# Mutations in a minibinder against a RatA family toxin

The target was a type II toxin-antitoxin system RatA family toxin from Gammaproteobacteria.

Target sequence: MREIRRSAIIPYPAEAMFDLVADVDAYIEFVPGCTLSRVESTERPDEVIVSLGLSQGGLSGQFTTRNRLQRPHRIHMTLVDGLFSELEGDWEIEALGDDGCRLDLTLRFAFSNRIKDMLLGPVFEQTCSRLVDAFVARAGELYGE

Starting binder sequence: MTPEKRKVYMRKYRREMREILKIQKAYFASAGENGFNSPEADAAMERAMARFERNLRRLKKEAE

The two are predicted to dock like this:
């Protein structure tokens, strides 16, 4: 079982940052290694099904999550299918004054066997650790000067 | 909050934000091959974030 926790201070309102993080269809435009990003609605208004494809260094994989949204503060992600044996994650967004927020990512995941874990584990950890930085950069492009 | 107090608050808030963003940018740039920093760098970044948040609370109180 691997765990990643990343935090960032964002000079934009929590609502704007939540909408950026929730716009999964756009991930293919700026998320490093992203080869597929798709969102499907469900009958629940607070839920989407998200499929992501990632490729780095000749290694690739896809996975699908169920995301439960509590705008503008939280997105909870659980595994539906894909390359992991376990995946659970949280985006948390806390307002800081009128114009800023703190973004927190927590992920826990595992692969089905030791060989996959040795090969894919470090690559996925690196991808996820860069994910928060990619969102910080994207927020600057969309909301900054 | 008076207009004058809001002006001072926003000036100080923007200064604090610029400083923490500079520290954060350096922290992200120093990550190792696996995308993570040393435990010492992580602790330093956490202290910087905590100081920033304390400073914001103080600025808000001064403006009230």
């Amino acid at each position: 079982m691997r765990e990643i926790r990343r935090s960032a201070i964002i000079p934009y309102p929590a609502e704007a940052m939540f909408d950026l993080v929730a716009d999964v269809d756009a991930y293919i435009e700026f998320v490093p290694g992203c080869t597929l990003s798709r969102v499907e609605s469900t009958e629940r208004p607070d839920e989407v099904i998200v499929s992501l494809g990632l490729s780095q260094g000749g290694l690739s994989g896809q996975f699908t999550t169920r995301n439960r949204l509590q705008r503008p503060h939280r997105i909870h992600m659980t595994l539906v299918d894909g390359l992991f044996s376990e995946l659970e994650g949280d985006w948390e967004i806390e307002a800081l004054g009128d114009d800023g927020c703190r973004l927190d990512l927590t992920l826990r995941f595992a692969f089905s066997n030791r060989i996959k874990d040795m090969l894919l584990g470090p690559v996925f950890e690196q991808t996820c650790s860069r994910l928060v930085d990619a969102f910080v950069a994207r927020a600057g492009e969309l909301y900054g000067e | 909050m008076t207009p004058e107090k809001r002006k001072v608050y926003m000036r100080k808030y923007r200064r604090e934000m610029r400083e923490i963003l500079k520290i954060q940018k350096a922290y992200f740039a120093s990550a190792g091959e696996n995308g993570f920093n040393s435990p010492e760098a992580d602790a330093a970044m956490e202290r910087a974030m905590a100081r920033f948040e304390r400073n914001l609370r103080r600025l808000k109180k001064e403006a009230e």

All structures and changes in binding described here came from computational predictions of the interface, and none was measured.

## 1. Gln24, Phe28 and Gly35

With tyrosine in place of both Gln24 and Phe28 and glutamate in place of Gly35, the binder's predicted affinity decreased sharply. In its first helix, Gln24 had hydrogen-bonded to the backbone of target Ile9, and Phe28 had rested against target Arg6, Ala8 and Asp133. The mutant could not be placed reliably, and no single mutation could be blamed.

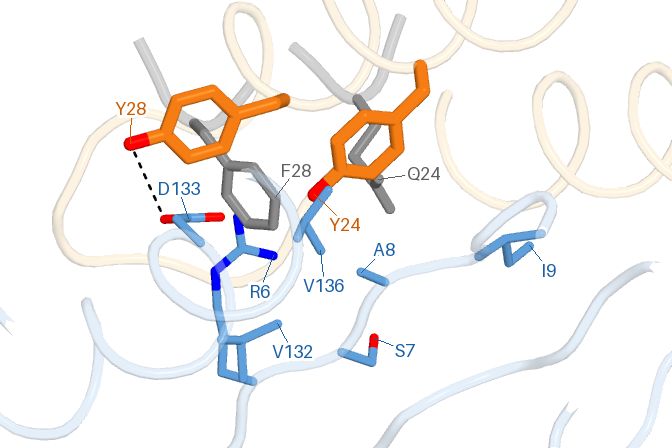
Tyrosine in place of Gln24 and Phe28 near target Arg6, Ala8, Ile9 and Asp133, with old side chains gray, new ones orange and target residues blue. These views use one predicted model apiece and draw its polar contacts as dashes; the discussion ignores those that don't recur across predictions.

## 2. Tyr9

Phenylalanine in place of Tyr9 left computed binding about the same. This first-helix tyrosine had only grazed target Gly97, and phenylalanine made no lasting contact, so the hydroxyl appeared dispensable. The starting design remained the running best.

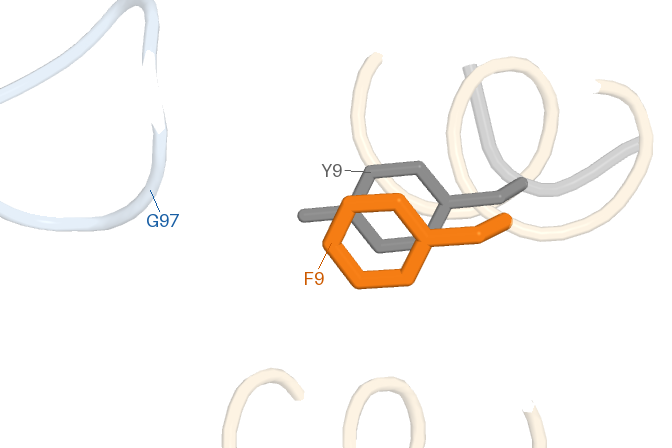
Phenylalanine in place of Tyr9, beside target Gly97.

## 3. Asn34

Predicted affinity was essentially unchanged by phenylalanine in place of Asn34, in the binder's loop. Asparagine had brushed target Glu125, Gln126 and Ser129, whereas phenylalanine lay against Gln126 and made a backbone hydrogen bond to Ser129. These closer contacts brought no net benefit, and the mutation was not kept.

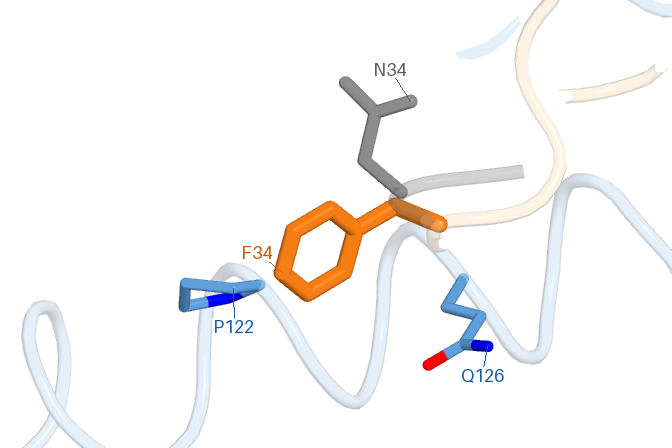
Phenylalanine in place of Asn34, with target Pro122 and Gln126.

## 4. Phe28

Proline in place of Phe28 sent computed binding far down. The model no longer settled on a dependable arrangement of the complex. Proline removed the ring that had met target Arg6, Ala8 and Asp133 and, lacking a backbone amide hydrogen, may also have distorted the helix.

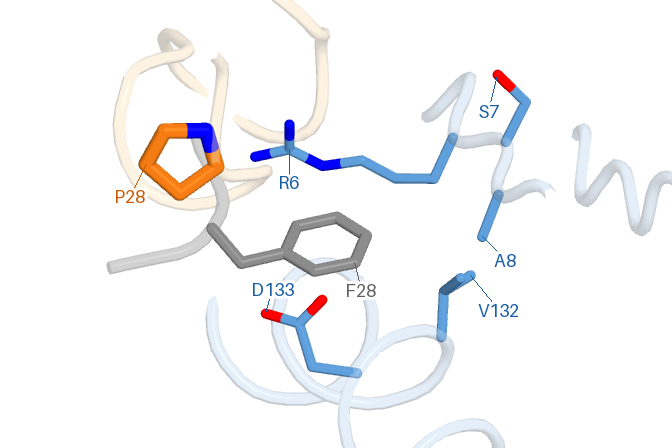
Proline in place of Phe28, near target Arg6, Ala8 and Asp133.

## 5. Tyr13

Isoleucine in place of Tyr13 was expected to reduce affinity. From the first helix, tyrosine had hydrogen-bonded to the backbone of target Leu96 and Gly100 and leaned on target Asp99. The isoleucine side chain could not supply those bonds, which may explain why the binder's position became uncertain.

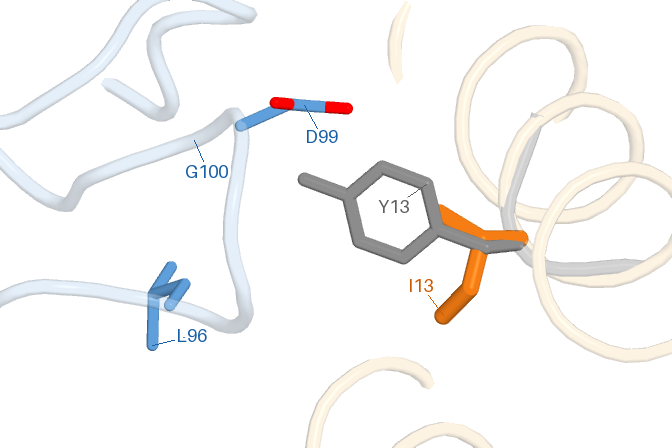
Isoleucine in place of Tyr13, overlaid on the earlier design's pose with target Leu96, Asp99 and Gly100.

## 6. Tyr13

With aspartate in place of Tyr13, predicted affinity decreased greatly. Again no reliable complex emerged. Besides losing the tyrosine's reach and hydrogen-bond donor, aspartate would have brought a negative charge near target Asp99, a plausible reason for faring worse than isoleucine.

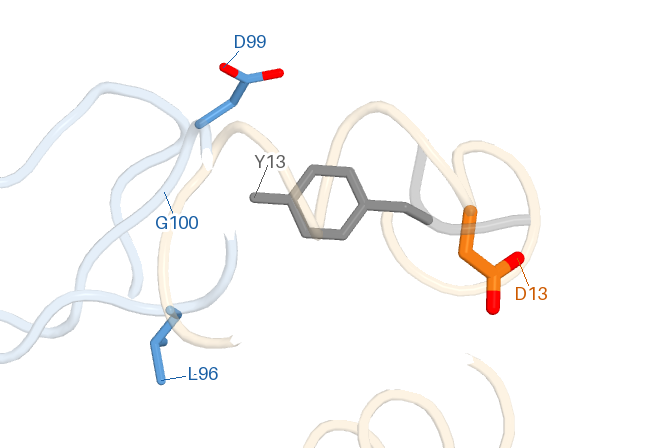
Aspartate in place of Tyr13, overlaid on the earlier design's pose with target Leu96, Asp99 and Gly100.

## 7. Tyr13, Gln24 and Phe28

Computed binding went down steeply with valine in place of Tyr13, phenylalanine in place of Gln24 and histidine in place of Phe28. Both side chains that had hydrogen-bonded to the target backbone were gone, and the binding mode was unresolved. The three effects could not be separated.

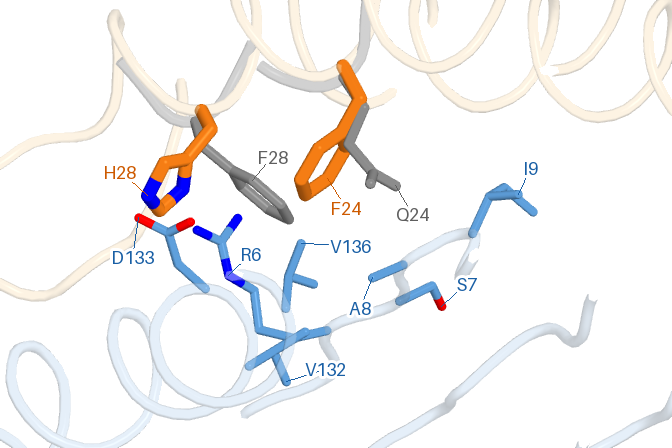
Phenylalanine in place of Gln24 and histidine in place of Phe28, overlaid on the earlier design's pose near target Ala8, Ile9 and Asp133.

## 8. Ala43

Lysine in place of Ala43 increased predicted affinity, and this mutant became the running best. Neither residue at this second-helix position touched the target consistently, so the contacts did not explain the gain.

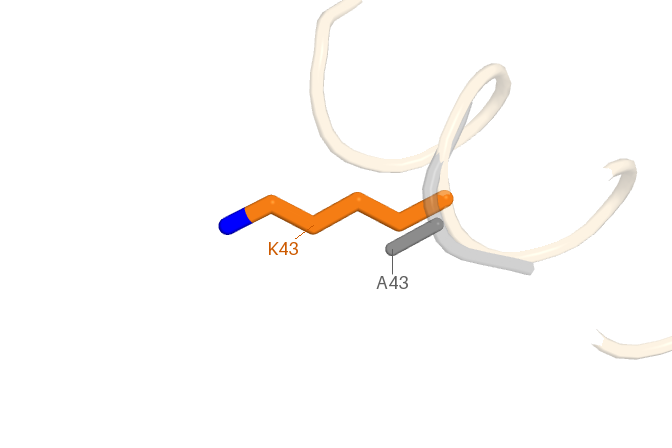
Lysine in place of Ala43, with no target residue close enough to draw.

## 9. Ala26

Glycine in place of Ala26, added to the Lys43 design, made computed binding go down. Neither residue held a contact with the target, and the loss came despite a new backbone hydrogen bond from binder Asn34 to target Ser129. Glycine's flexibility may have destabilized the first helix.

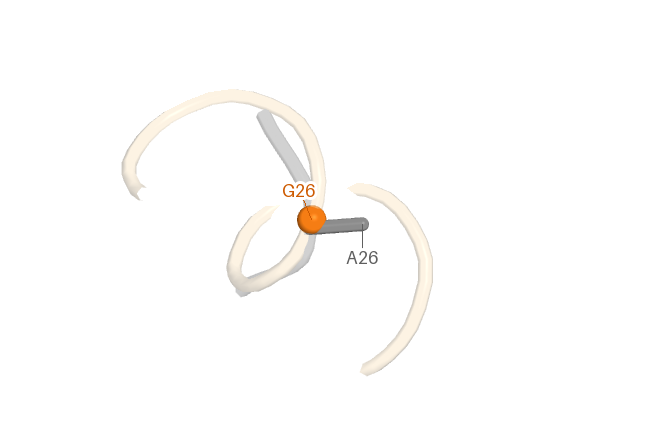
Glycine in place of Ala26, with no target residue close enough to draw.

## 10. Phe28

On its own, histidine in place of Phe28 decreased predicted affinity. Histidine kept the contact with target Asp133 and added a hydrogen bond to it, while the backbone of binder Gly35 switched partners from target Ser129 to target Arg6. The site seemed to prefer a larger, nonpolar ring, although the change in the loop could also have mattered.

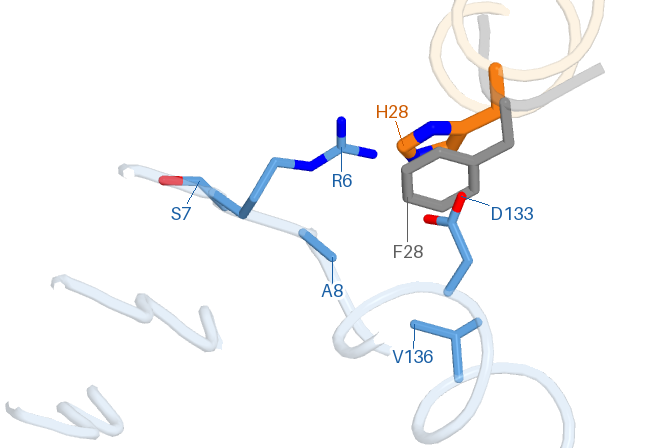
Histidine in place of Phe28, with target Arg6, Asp133 and Val136.

## 11. Asn34, Phe36 and Glu53

Together, isoleucine in place of Asn34, glutamate in place of Phe36 and leucine in place of Glu53 were expected to reduce affinity greatly. Ile34 lay against target Gln126, but Glu36 lost the contacts that phenylalanine had made with target Ile4, Glu125 and Ser129. In the second helix, Leu53 still touched target Leu96 and Arg102 but could not form the salt bridge to the arginine. Either loss may have contributed.

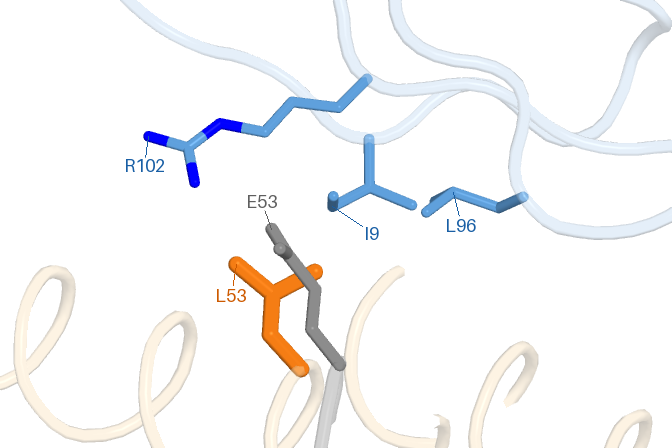
Leucine in place of Glu53, near target Ile9, Leu96 and Arg102.

## 12. Asn34

Computed binding went up with aspartate in place of Asn34, which joined Lys43 in the running best. Faint contacts with target Gln126, Ser129 and Arg130 gave way to a backbone hydrogen bond to Ser129. Phenylalanine had made that bond without benefit, so attraction between aspartate and the nearby target Arg130 may have been the difference, though no salt bridge appeared.

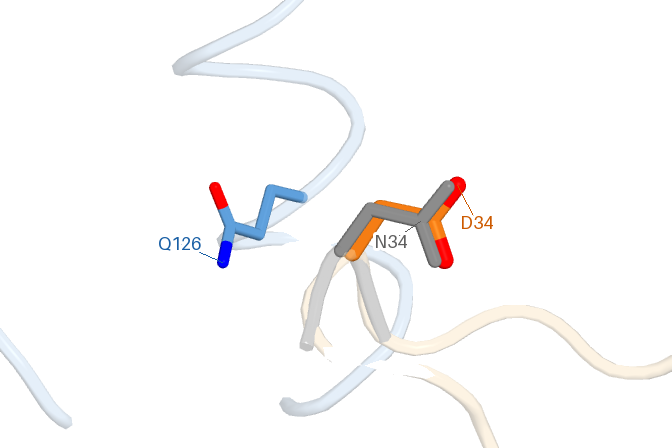
Aspartate in place of Asn34, beside target Gln126.

## 13. Tyr9, Phe28 and Phe52

Phenylalanine in place of Tyr9, leucine in place of Phe28 and tryptophan in place of Phe52 produced a large decrease in predicted affinity. Phe28 had contacted target Asp133 and Val136, and Phe52 target Ile9, but the mutant had no trustworthy placement. Since the Tyr9 mutation alone had been neutral, altered packing at one or both other sites was the likelier cause.

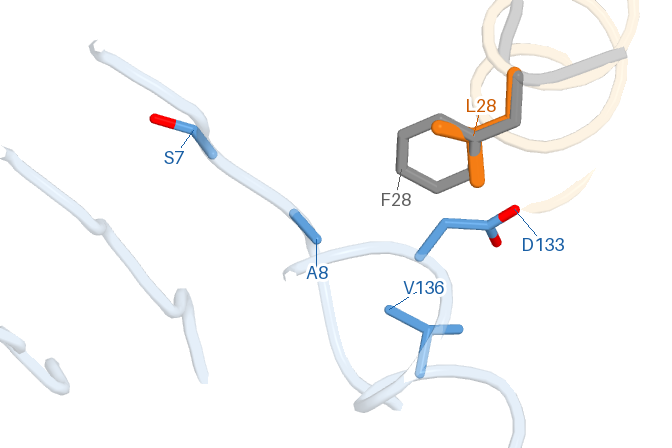
Leucine in place of Phe28, overlaid on the earlier design's pose with target Ala8, Asp133 and Val136.

## 14. Met45

With glutamine in place of Met45, computed binding went far down. This second-helix methionine had no stable target contact, and glutamine only skimmed target Ser7. Elsewhere, binder Tyr13 lost its packing against target Leu96, and binder Asp34 its bond to target Ser129. Methionine may therefore have supported the binder's own shape.

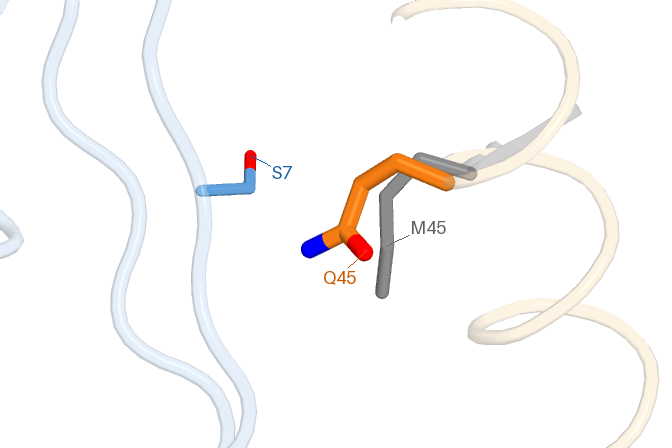
Glutamine in place of Met45, beside target Ser7.

## 15. Gln24

Glutamate in place of Gln24 was expected to reduce affinity severely. Glutamine had lain against target Ala8 and bonded to the backbone of target Ile9, whereas the mutant could not be positioned with confidence. Glutamate has nearly the same shape but is charged and lacks the amide's donor group, suggesting that shape alone was insufficient.

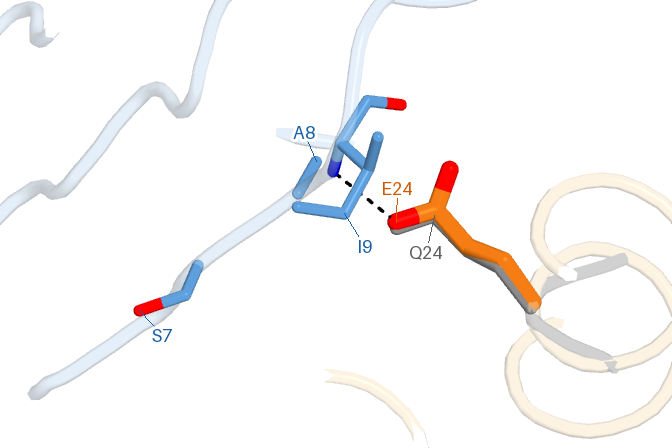
Glutamate in place of Gln24, with target Ser7, Ala8 and Ile9.

## 16. Ile20, Glu33 and Met49

Methionine in place of Ile20, proline in place of Glu33 and glutamine in place of Met49 increased predicted affinity, and all three entered the running best. Met20 stayed against target Ile9, and Pro33 preserved the backbone hydrogen bonds to target Gln126 and Arg130, perhaps while stiffening the loop. Gln49 traded some of methionine's packing for a hydrogen bond to target Ser7, still touching Ile9. Binder Gln24 and Glu53 also gained packing, but no one mutation could be credited.

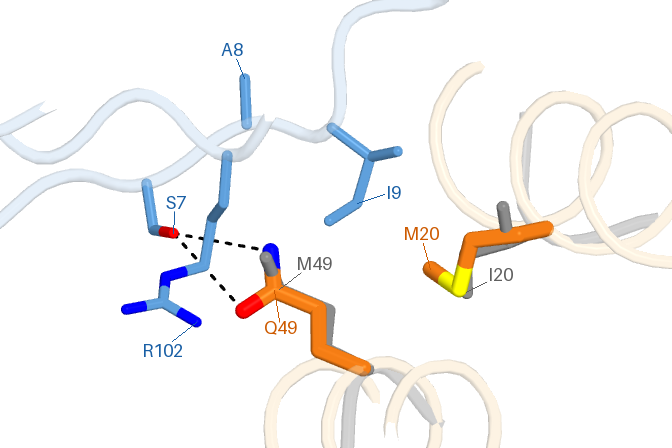
Glutamine in place of Met49 and methionine in place of Ile20, near target Ser7, Ala8, Ile9 and Arg102.

## 17. Glu53

Serine in place of Glu53 made computed binding go down sharply. Glutamate had rested against target Leu96 and Arg102 and formed a salt bridge with the latter, while serine scarcely reached Leu96. Glutamate's length and charge apparently outweighed any repulsion from nearby target Glu94.

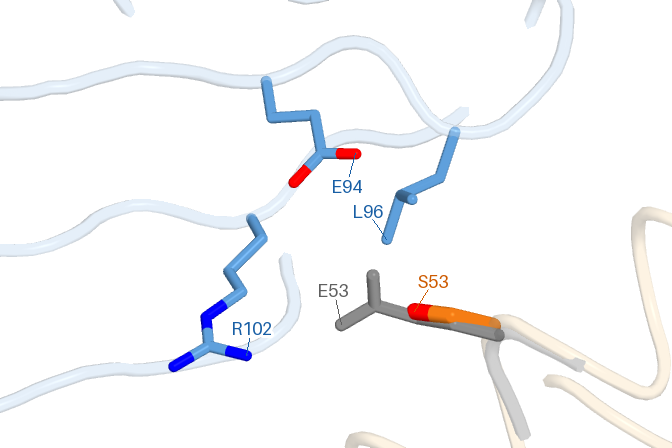
Serine in place of Glu53, with target Glu94, Leu96 and Arg102.

## The resulting design and the target's preferences

The best design overall carried Met20, Pro33, Asp34, Lys43 and Gln49, and its predicted affinity was far above that of the start.

Final binder sequence: MTPEKRKVYMRKYRREMREMLKIQKAYFASAGPDGFNSPEADKAMERAQARFERNLRRLKKEAE

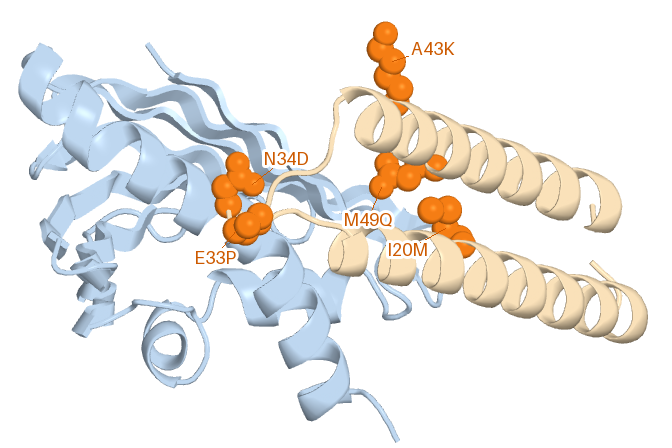
The final complex, with the target pale blue, the binder pale orange and side chains that differ from the start as orange spheres.

The predictions favored hydrogen-bond donors at binder Tyr13 and Gln24 that reached the target backbone, a nonpolar aromatic ring at Phe28, and a long acidic side chain at Glu53 facing target Arg102. Hydrophobic binder residues Met17, Met20, Leu21 and Phe52 surrounded target Ile9, and binder Phe36 covered target Ile4, although none of these was tested alone. The loop engaged a target helix through backbone hydrogen bonds, with aspartate preferred at position 34. Met20, Pro33 and Gln49 were favored as a group.

The predictions disfavored acidic residues at binder positions 13 and 24, proline or histidine at 28, and serine at 53. Away from direct contact, they favored lysine at 43, alanine over glycine at 26, and methionine over glutamine at 45.